# Nanobody mutants modelled against the chaperone NapD

The target is the chaperone NapD from Gammaproteobacteria.

Target sequence: MAAPTHISSLLVHVRPELLAAVKANLRQLEGLELHQESPQGKLVVVLETEHERHILARIEQINALPGVLNAALVYHELLEAEGDAE

Starting nanobody (VHH), numbered sequentially like the target: QVQLVESGGGLVQAGGSLRLSCAASRRISSFATMAWFRQAPGKEREFVAKIIVALGLTTYGDSVKGRFTISRDKGKNTVYLQMDSLKPEDTAVYYCAARKHINDGLGEEDFDYWGQGTQVTVSS

Folding the sequences together gives this model.
Amino acid sequence: MAAPTHISSLLVHVRPELLAAVKANLRQLEGLELHQESPQGKLVVVLETEHERHILARIEQINALPGVLNAALVYHELLEAEGDAE
Amino acid sequence: QVQLVESGGGLVQAGGSLRLSCAASRRISSFATMAWFRQAPGKEREFVAKIIVALGLTTYGDSVKGRFTISRDKGKNTVYLQMDSLKPEDTAVYYCAARKHINDGLGEEDFDYWGQGTQVTVSS
Repeated sequence: MAAPTHISSLLVHVRPELLAAVKANLRQLEGLELHQESPQGKLVVVLETEHERHILARIEQINALPGVLNAALVYHELLEAEGDAE
Repeated sequence: QVQLVESGGGLVQAGGSLRLSCAASRRISSFATMAWFRQAPGKEREFVAKIIVALGLTTYGDSVKGRFTISRDKGKNTVYLQMDSLKPEDTAVYYCAARKHINDGLGEEDFDYWGQGTQVTVSS
């Protein structure tokens, strides 16, 4: 029985001069989509995780990246288990 | 077996509107992302729009931004593409696509499940 997948959005604030480097490091992380960015260093990041507590671990991981000033959870939702649409 | 079935295509005059529907054989809430692509004769399949199903976050190709709207209805298990202000260059076969994992890709190769397509023809 598969555990439900969590889909979360984060607001990530980065040093604008390090934006390209932060983006490269973010894209090394599995289950991550850079949904939106601004030249001022505001990023909307989407995460896929297998458990709610993994969301906090990923936020901590992102906060530790060079150039990241802050990463905060905005919203999360469960991805439903696979089933037929009858 | 995942099946995606498009409908709503047809012939429309420039400036007109159409709404495409994509019905899924699996609950759409089980997909991370659903999308629309299109392919005109002699051209590569082109990204049109996508939606992150759980969050409702949308992304549009530059050529359709402001004219097309992707949406979903989890209760009807359907994704829609509302196409307004249609132009002759929007003429193409439109395909529904889906994938189960979050990633940045917007290419044909980044989606796992595809419908058969529905023809949209915009006359001048």

All structures and binding effects described here are computed predictions, and none comes from an experiment.

1. L55W changes a CDR2 leucine that packs against target I7, V46 and Y75. The mutant is predicted to bind worse than the starting design, which remains the reference. Tryptophan keeps those contacts and also reaches target S8, S9, H76 and E77. The wider footprint does not explain the loss, although the rigid indole may fit this strand surface less comfortably than leucine.

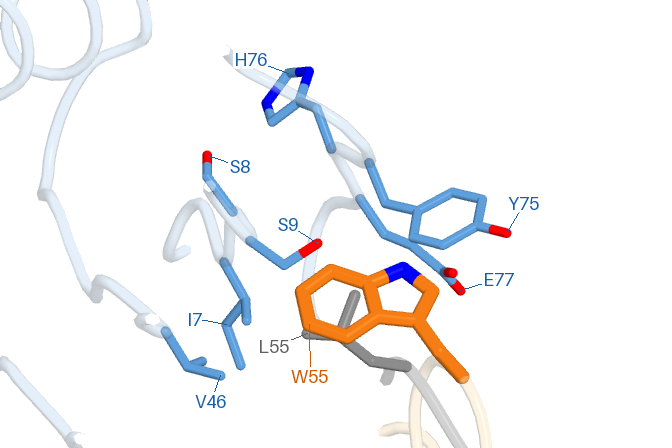
L55W beside target I7, S9, V46, Y75 and E77, with the old side chain in gray, the new one in orange and target residues in blue. Throughout, dashed lines are the polar contacts of just the one model drawn; some don't hold up in repeat predictions, and the text doesn't count them.

2. S30F in CDR1 is combined with K100Y in CDR3. Both original residues meet E82 in the target's acidic C-terminal tail, S30 by packing and K100 through a salt bridge. The pair is predicted to be severely damaging, and the complex cannot be modelled reliably. Loss of the charge pair or crowding by the aromatic rings could be responsible, but the mutations cannot be judged separately.

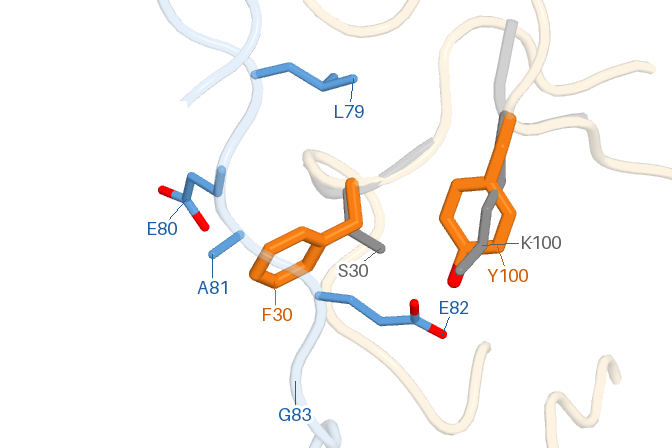
S30F and K100Y laid onto the earlier design's pose, near target L79 to G83.

3. D104S removes a CDR3 carboxylate. The aspartate forms a salt bridge with R27 on a target helix, lies against target E33 and hydrogen-bonds to the backbone of target L34. The mutation is predicted to be tolerated, with no clear gain, and the reference stands. Serine only grazes target L32, E33 and L34. The salt bridge therefore seems dispensable, perhaps because its benefit is offset by placing an acid next to E33.

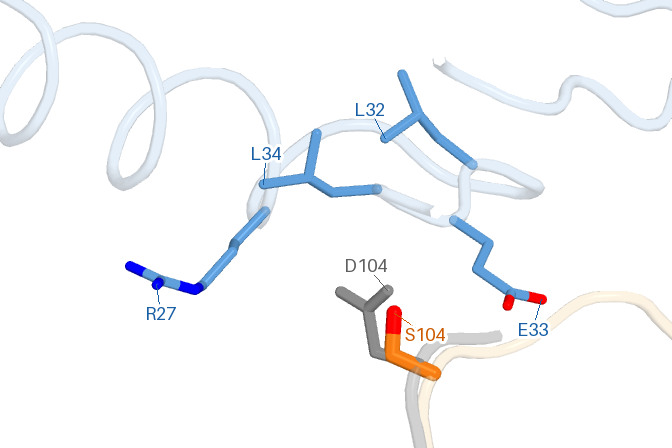
D104S with target R27, L32, E33 and L34.

4. S30L places a hydrophobic side chain where the CDR1 serine rests on target E82. Predicted binding is essentially unchanged, and the mutation is not kept. Leucine lies against target E80 instead, probably trading one modest contact with the tail for another.

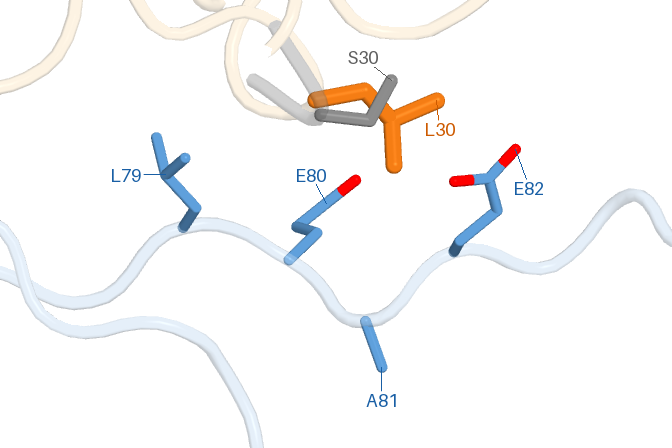
S30L alongside target L79, E80, A81 and E82.

5. S30E puts an acid at the same position, where serine contacts target E82. This mutant ranks about level with the reference and is set aside. Glutamate still packs against E82 despite their like charges, which suggests that the site is exposed enough for the carboxylates to avoid each other.

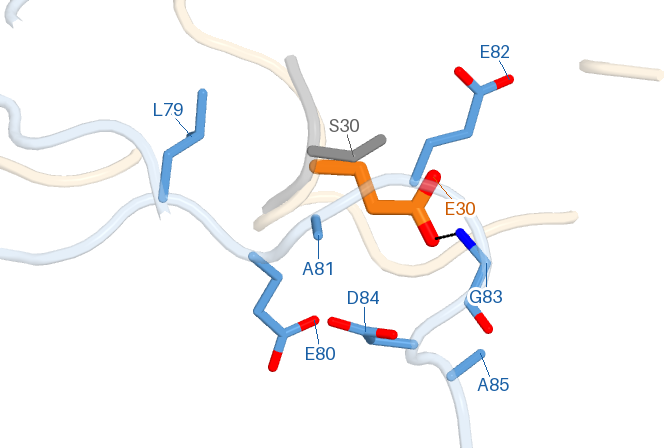
S30E and the target segment from L79 to A85.

6. S29R alters a CDR1 serine that packs against target E80 and shares a main-chain hydrogen bond with it. The mutation is predicted to improve binding, and the mutant becomes the reference. Arginine preserves both interactions while adding a salt bridge to target E77 and a hydrogen bond to the backbone of target L78. Nearby, binder L55 replaces A54 in contacting E77. The longer side chain probably helps by engaging more of the region where the target's last strand runs into its tail.

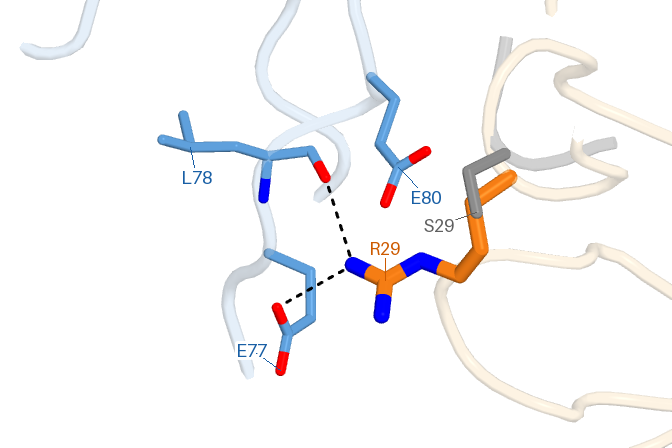
S29R with target E77, L78 and E80.

7. R29S and D104R are made together. In the reference, binder R29 engages target E77, L78 and E80, while D104 contacts target R27, E33 and L34. The double mutant ranks lower and is dropped. S29 hydrogen-bonds to E80 but no longer reaches E77 or L78, R104 finds no stable partner, and binder I102 loses contact with target I7. Undoing the previous gain probably costs something, and arginine at 104 may add to the loss.

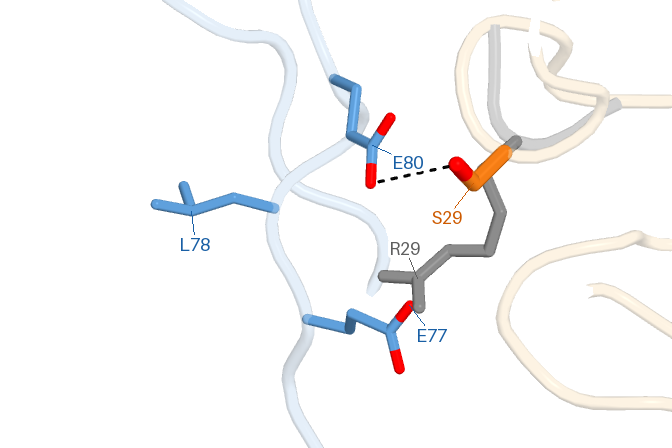
The R29S mutation of this pair, with target E77, L78 and E80.

8. H101Y and I102G change adjacent CDR3 residues. H101 packs against and hydrogen-bonds to target E48. I102 lies among target I7, L32, E33, V46 and E48, and its backbone also hydrogen-bonds to E48. The mutant is a far poorer predicted binder and yields no dependable model of the complex. Glycine would strip away hydrophobic packing and loosen the loop, while tyrosine might disturb the contact with E48. Either could account for the result.

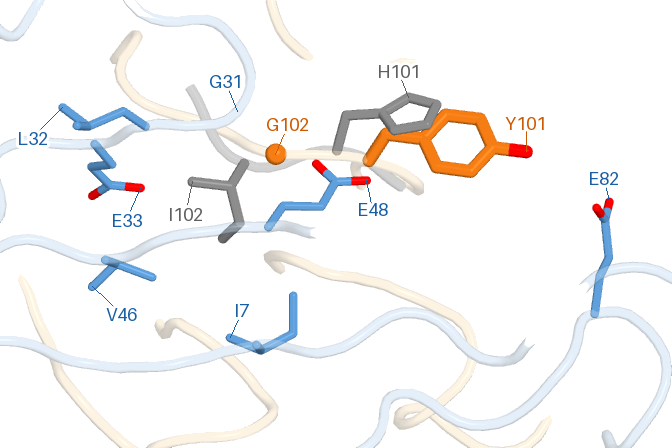
H101Y and I102G laid onto the earlier design's pose, with target residues including I7, L32, E33, V46 and E48.

9. S30I introduces a β-branched side chain in place of a serine that, in the current reference, only brushes target L79 and E80. The mutation is predicted to be neutral and is not retained. Isoleucine packs against target E82, while binder K100 loses its packing there. As with leucine and glutamate, the side chain at position 30 appears to matter little.

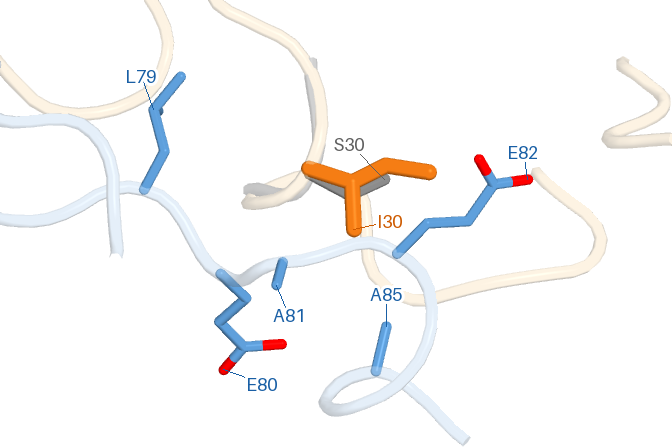
S30I near target L79, E80, E82 and A85.

10. L57Y replaces a CDR2 leucine that packs against target H35. This mutation is predicted to be advantageous and joins S29R in the new reference. Tyrosine keeps the H35 contact, extends over target S9, V44 and V46, and hydrogen-bonds to S9. An aromatic ring with a polar tip plausibly suits this part of the sheet, where valines lie beside a serine.

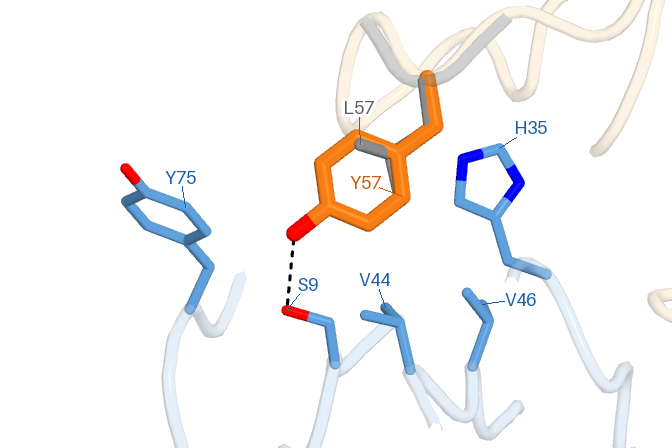
L57Y against target S9, H35, V44 and V46.

11. D104R is now made alone, reversing the charge of the aspartate that pairs with target R27 and contacts target E33 and L34. The mutant ranks far lower, so the reference is unchanged. Arginine makes no lasting contact with the target, and binder I102 leaves target I7 and picks up L47. Since serine is tolerated here, the missing salt bridge is unlikely to be the whole cause. A bulky cation facing target R27 may be repelled and displace CDR3.

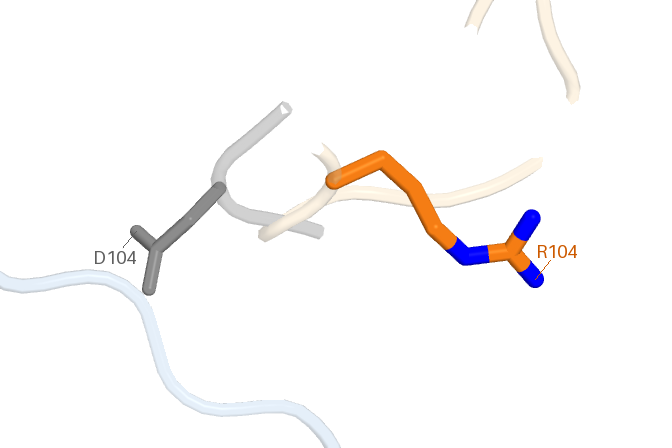
D104R with the old binder laid onto the new pose, where no target residue is close enough to be drawn.

12. R26K exchanges one basic residue for another in CDR1, where the arginine makes only marginal contact with target E82 and D84 in this reference. The mutant is predicted to bind about as well and is not adopted. Lysine forms a salt bridge with D84, but an exposed ion pair near the end of the tail probably contributes little.

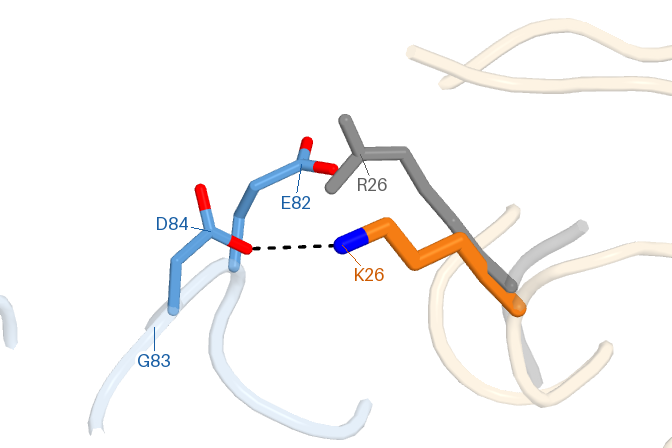
R26K with target E82, G83 and D84.

13. D104G deletes the side chain at the CDR3 position that contacts target R27, E33 and L34. The mutation is predicted to impair binding and is discarded. Glycine scarcely reaches E33. Binder I102 gives up target L32 for L47, and binder R29 loses its main-chain hydrogen bond to target E80. Serine also lacks the salt bridge without a comparable penalty, so added flexibility in CDR3 is the likelier cause.

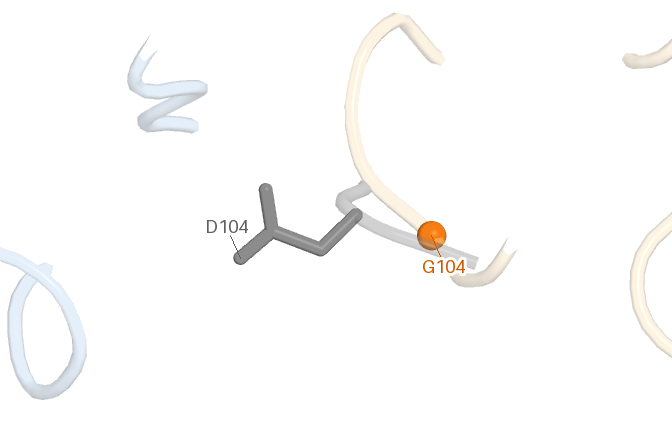
D104G with the old binder laid onto the new pose, where no target residue is near enough to appear.

14. A32H enlarges a CDR1 alanine that sits just within reach of target L79. The mutant is predicted to bind much worse and is not carried forward. Histidine packs against target I7, but binder I102 loses that same contact, and binder H101 loses both its hydrogen bond and its packing with target E48. The ring appears to intrude on space that CDR3 needs.

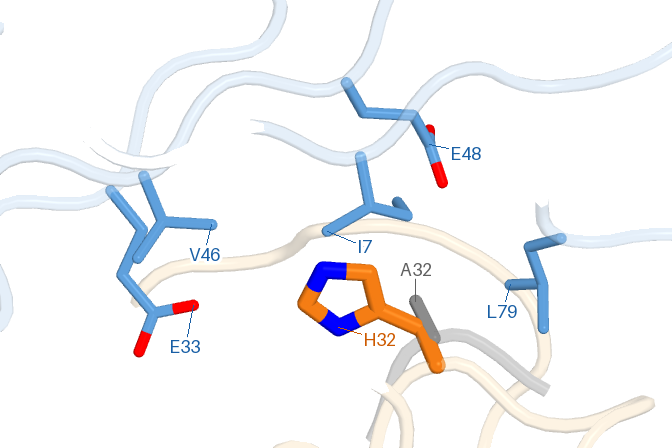
A32H with target I7, E33, V46, E48 and L79.

15. N103V substitutes a nonpolar residue for a CDR3 asparagine that lightly touches target L32 and E33. The ranking hardly moves, and the reference keeps asparagine. Valine is equally peripheral, although binder D104 gains packing against target R27. Neither side chain at 103 seems to contribute much to the interface.

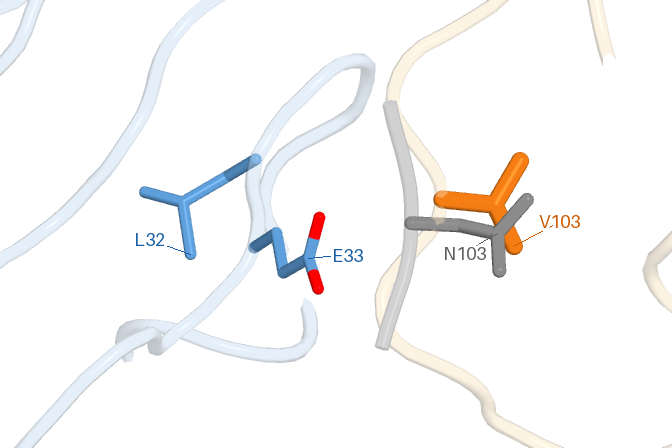
N103V next to target L32 and E33.

16. Y57F is paired with I102L. Binder Y57 hydrogen-bonds to target S9 and packs against S9, H35, V44 and V46, while I102 contacts target I7, G31, L32, E33, V46 and E48. The combination is predicted to be strongly damaging and is dropped. Phenylalanine keeps the packing but loses the hydrogen bond. Leucine retains I7, V46 and E48 and adds L47, but no longer touches G31, L32 or E33. The missing hydroxyl, the altered branching or both may be responsible.

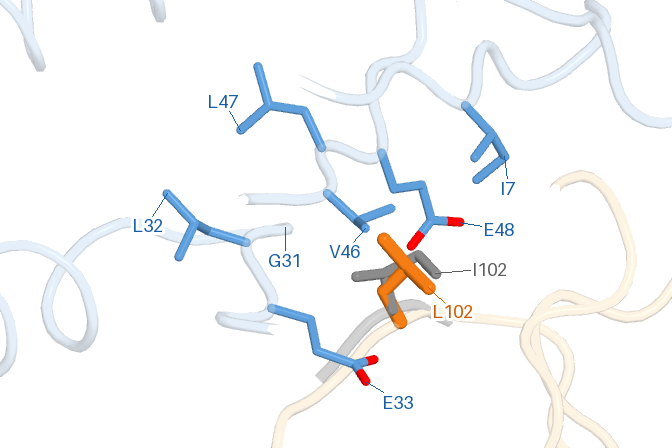
The I102L mutation of this pair, with target I7, G31 to E33 and V46 to E48.

17. D104E lengthens the acid that pairs with target R27, rests on target E33 and hydrogen-bonds to the target L34 backbone. It is predicted to be tolerated without clear benefit, leaving the reference as it is. Glutamate preserves all these interactions and also packs against L34. The site evidently has room for the extra methylene group.

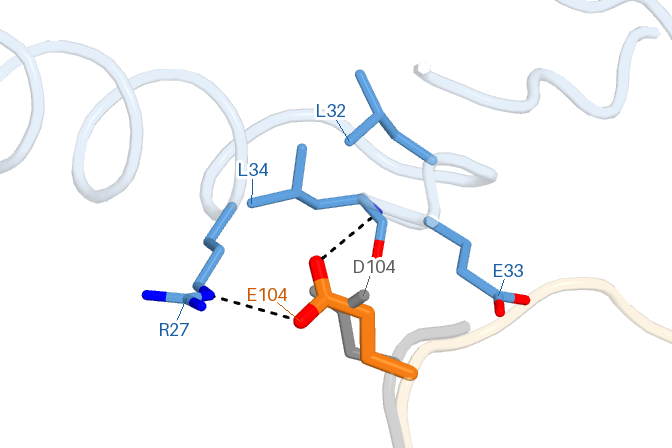
D104E with target R27, L32, E33 and L34.

18. R29W and D104E are combined. Binder R29 forms a salt bridge with target E77, hydrogen-bonds to the backbones of L78 and E80 and packs against E80, while D104 contacts target R27, E33 and L34. The mutant is a better predicted binder, and both mutations enter the reference. E104 behaves as in mutant 17. Tryptophan keeps the E80 interactions but gives up E77 and L78. Meanwhile, binder K74 gains a salt bridge to E80, and binder A54 moves from target I7 to E77. Because D104E alone is neutral, R29W probably supplies the gain, although it is not tested singly. The contacts do not fully explain this, but a large side chain along the tail may matter more than a positive charge.

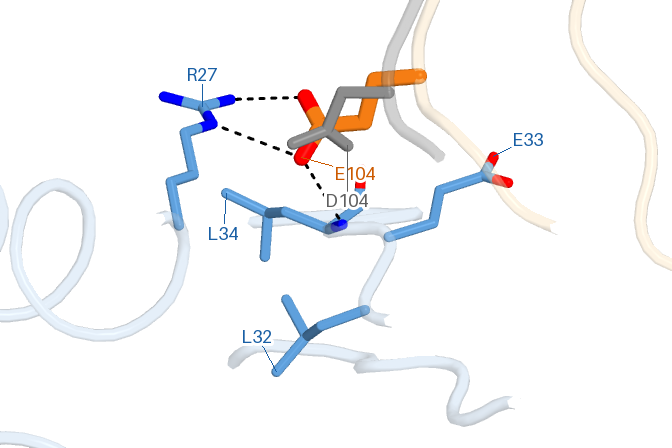
The D104E mutation of this pair, with target R27, L32, E33 and L34.

19. Y57N is made together with I102L. The tyrosine covers target S9, H35, V44 and V46 and hydrogen-bonds to S9, while the isoleucine contacts target I7, E33, V46 and E48. This mutant ranks far below the reference and is discarded. Asparagine reaches only H35, and leucine loses I7 and gains L47. Reduced coverage of the sheet and a shifted CDR3 are both plausible causes. I102L is shared with mutant 16, but both mutants also lose Y57, so its own effect is unresolved.

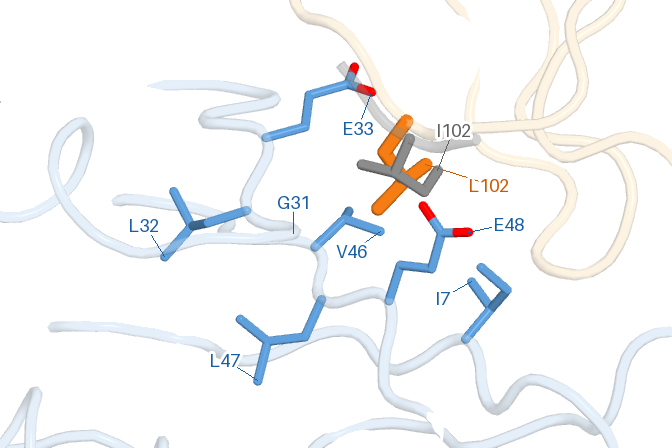
The I102L mutation of this pair, with target I7, G31 to E33 and V46 to E48.

Mutant 18 is the best design overall. It differs from the start by S29W, L57Y and D104E, is predicted to bind far better, and has a confidently modelled interface.

Final sequence: QVQLVESGGGLVQAGGSLRLSCAASRRIWSFATMAWFRQAPGKEREFVAKIIVALGYTTYGDSVKGRFTISRDKGKNTVYLQMDSLKPEDTAVYYCAARKHINEGLGEEDFDYWGQGTQVTVSS

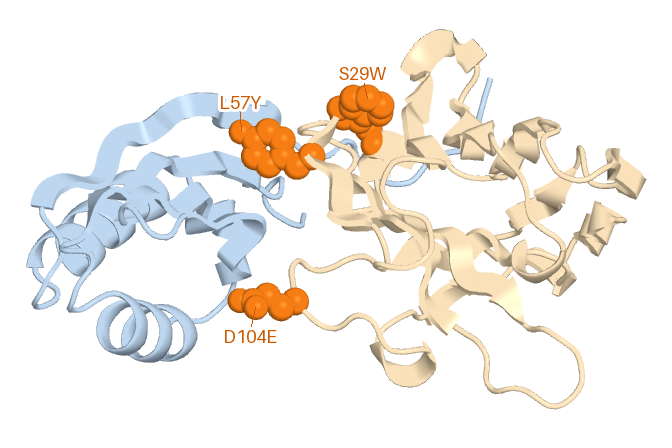
The final complex, with the target in pale blue, the binder in pale orange and the side chains that differ from the start as orange spheres.

The predictions favor a binder that covers NapD's sheet with well-fitted side chains while following its acidic tail. On the sheet, they favor tyrosine at binder position 57, spanning target S9, H35, V44 and V46, and leucine over tryptophan at 55. Binder H101 and I102 hold target E48 and the hydrophobic patch at I7 and V46. They are best preserved, although neither is mutated alone.

Along the tail, the predictions favor a large residue at binder position 29 beside target E80, with arginine ahead of serine and tryptophan apparently ahead of both. The final model also retains salt bridges from binder R27 and K74 to target E80, from binder K100 to target E82, and from binder K50 to target E33 on the sheet. Binder position 104, facing target R27, accepts aspartate, glutamate or serine, and the single mutations at 26, 30 and 103 make little difference.

The models argue against arginine or glycine at binder position 104, bulk at 32, the S30F and K100Y pair, and changing 102 together with 57 or 101. Added contacts alone do not ensure better predicted binding, particularly when they disturb the seating of CDR3.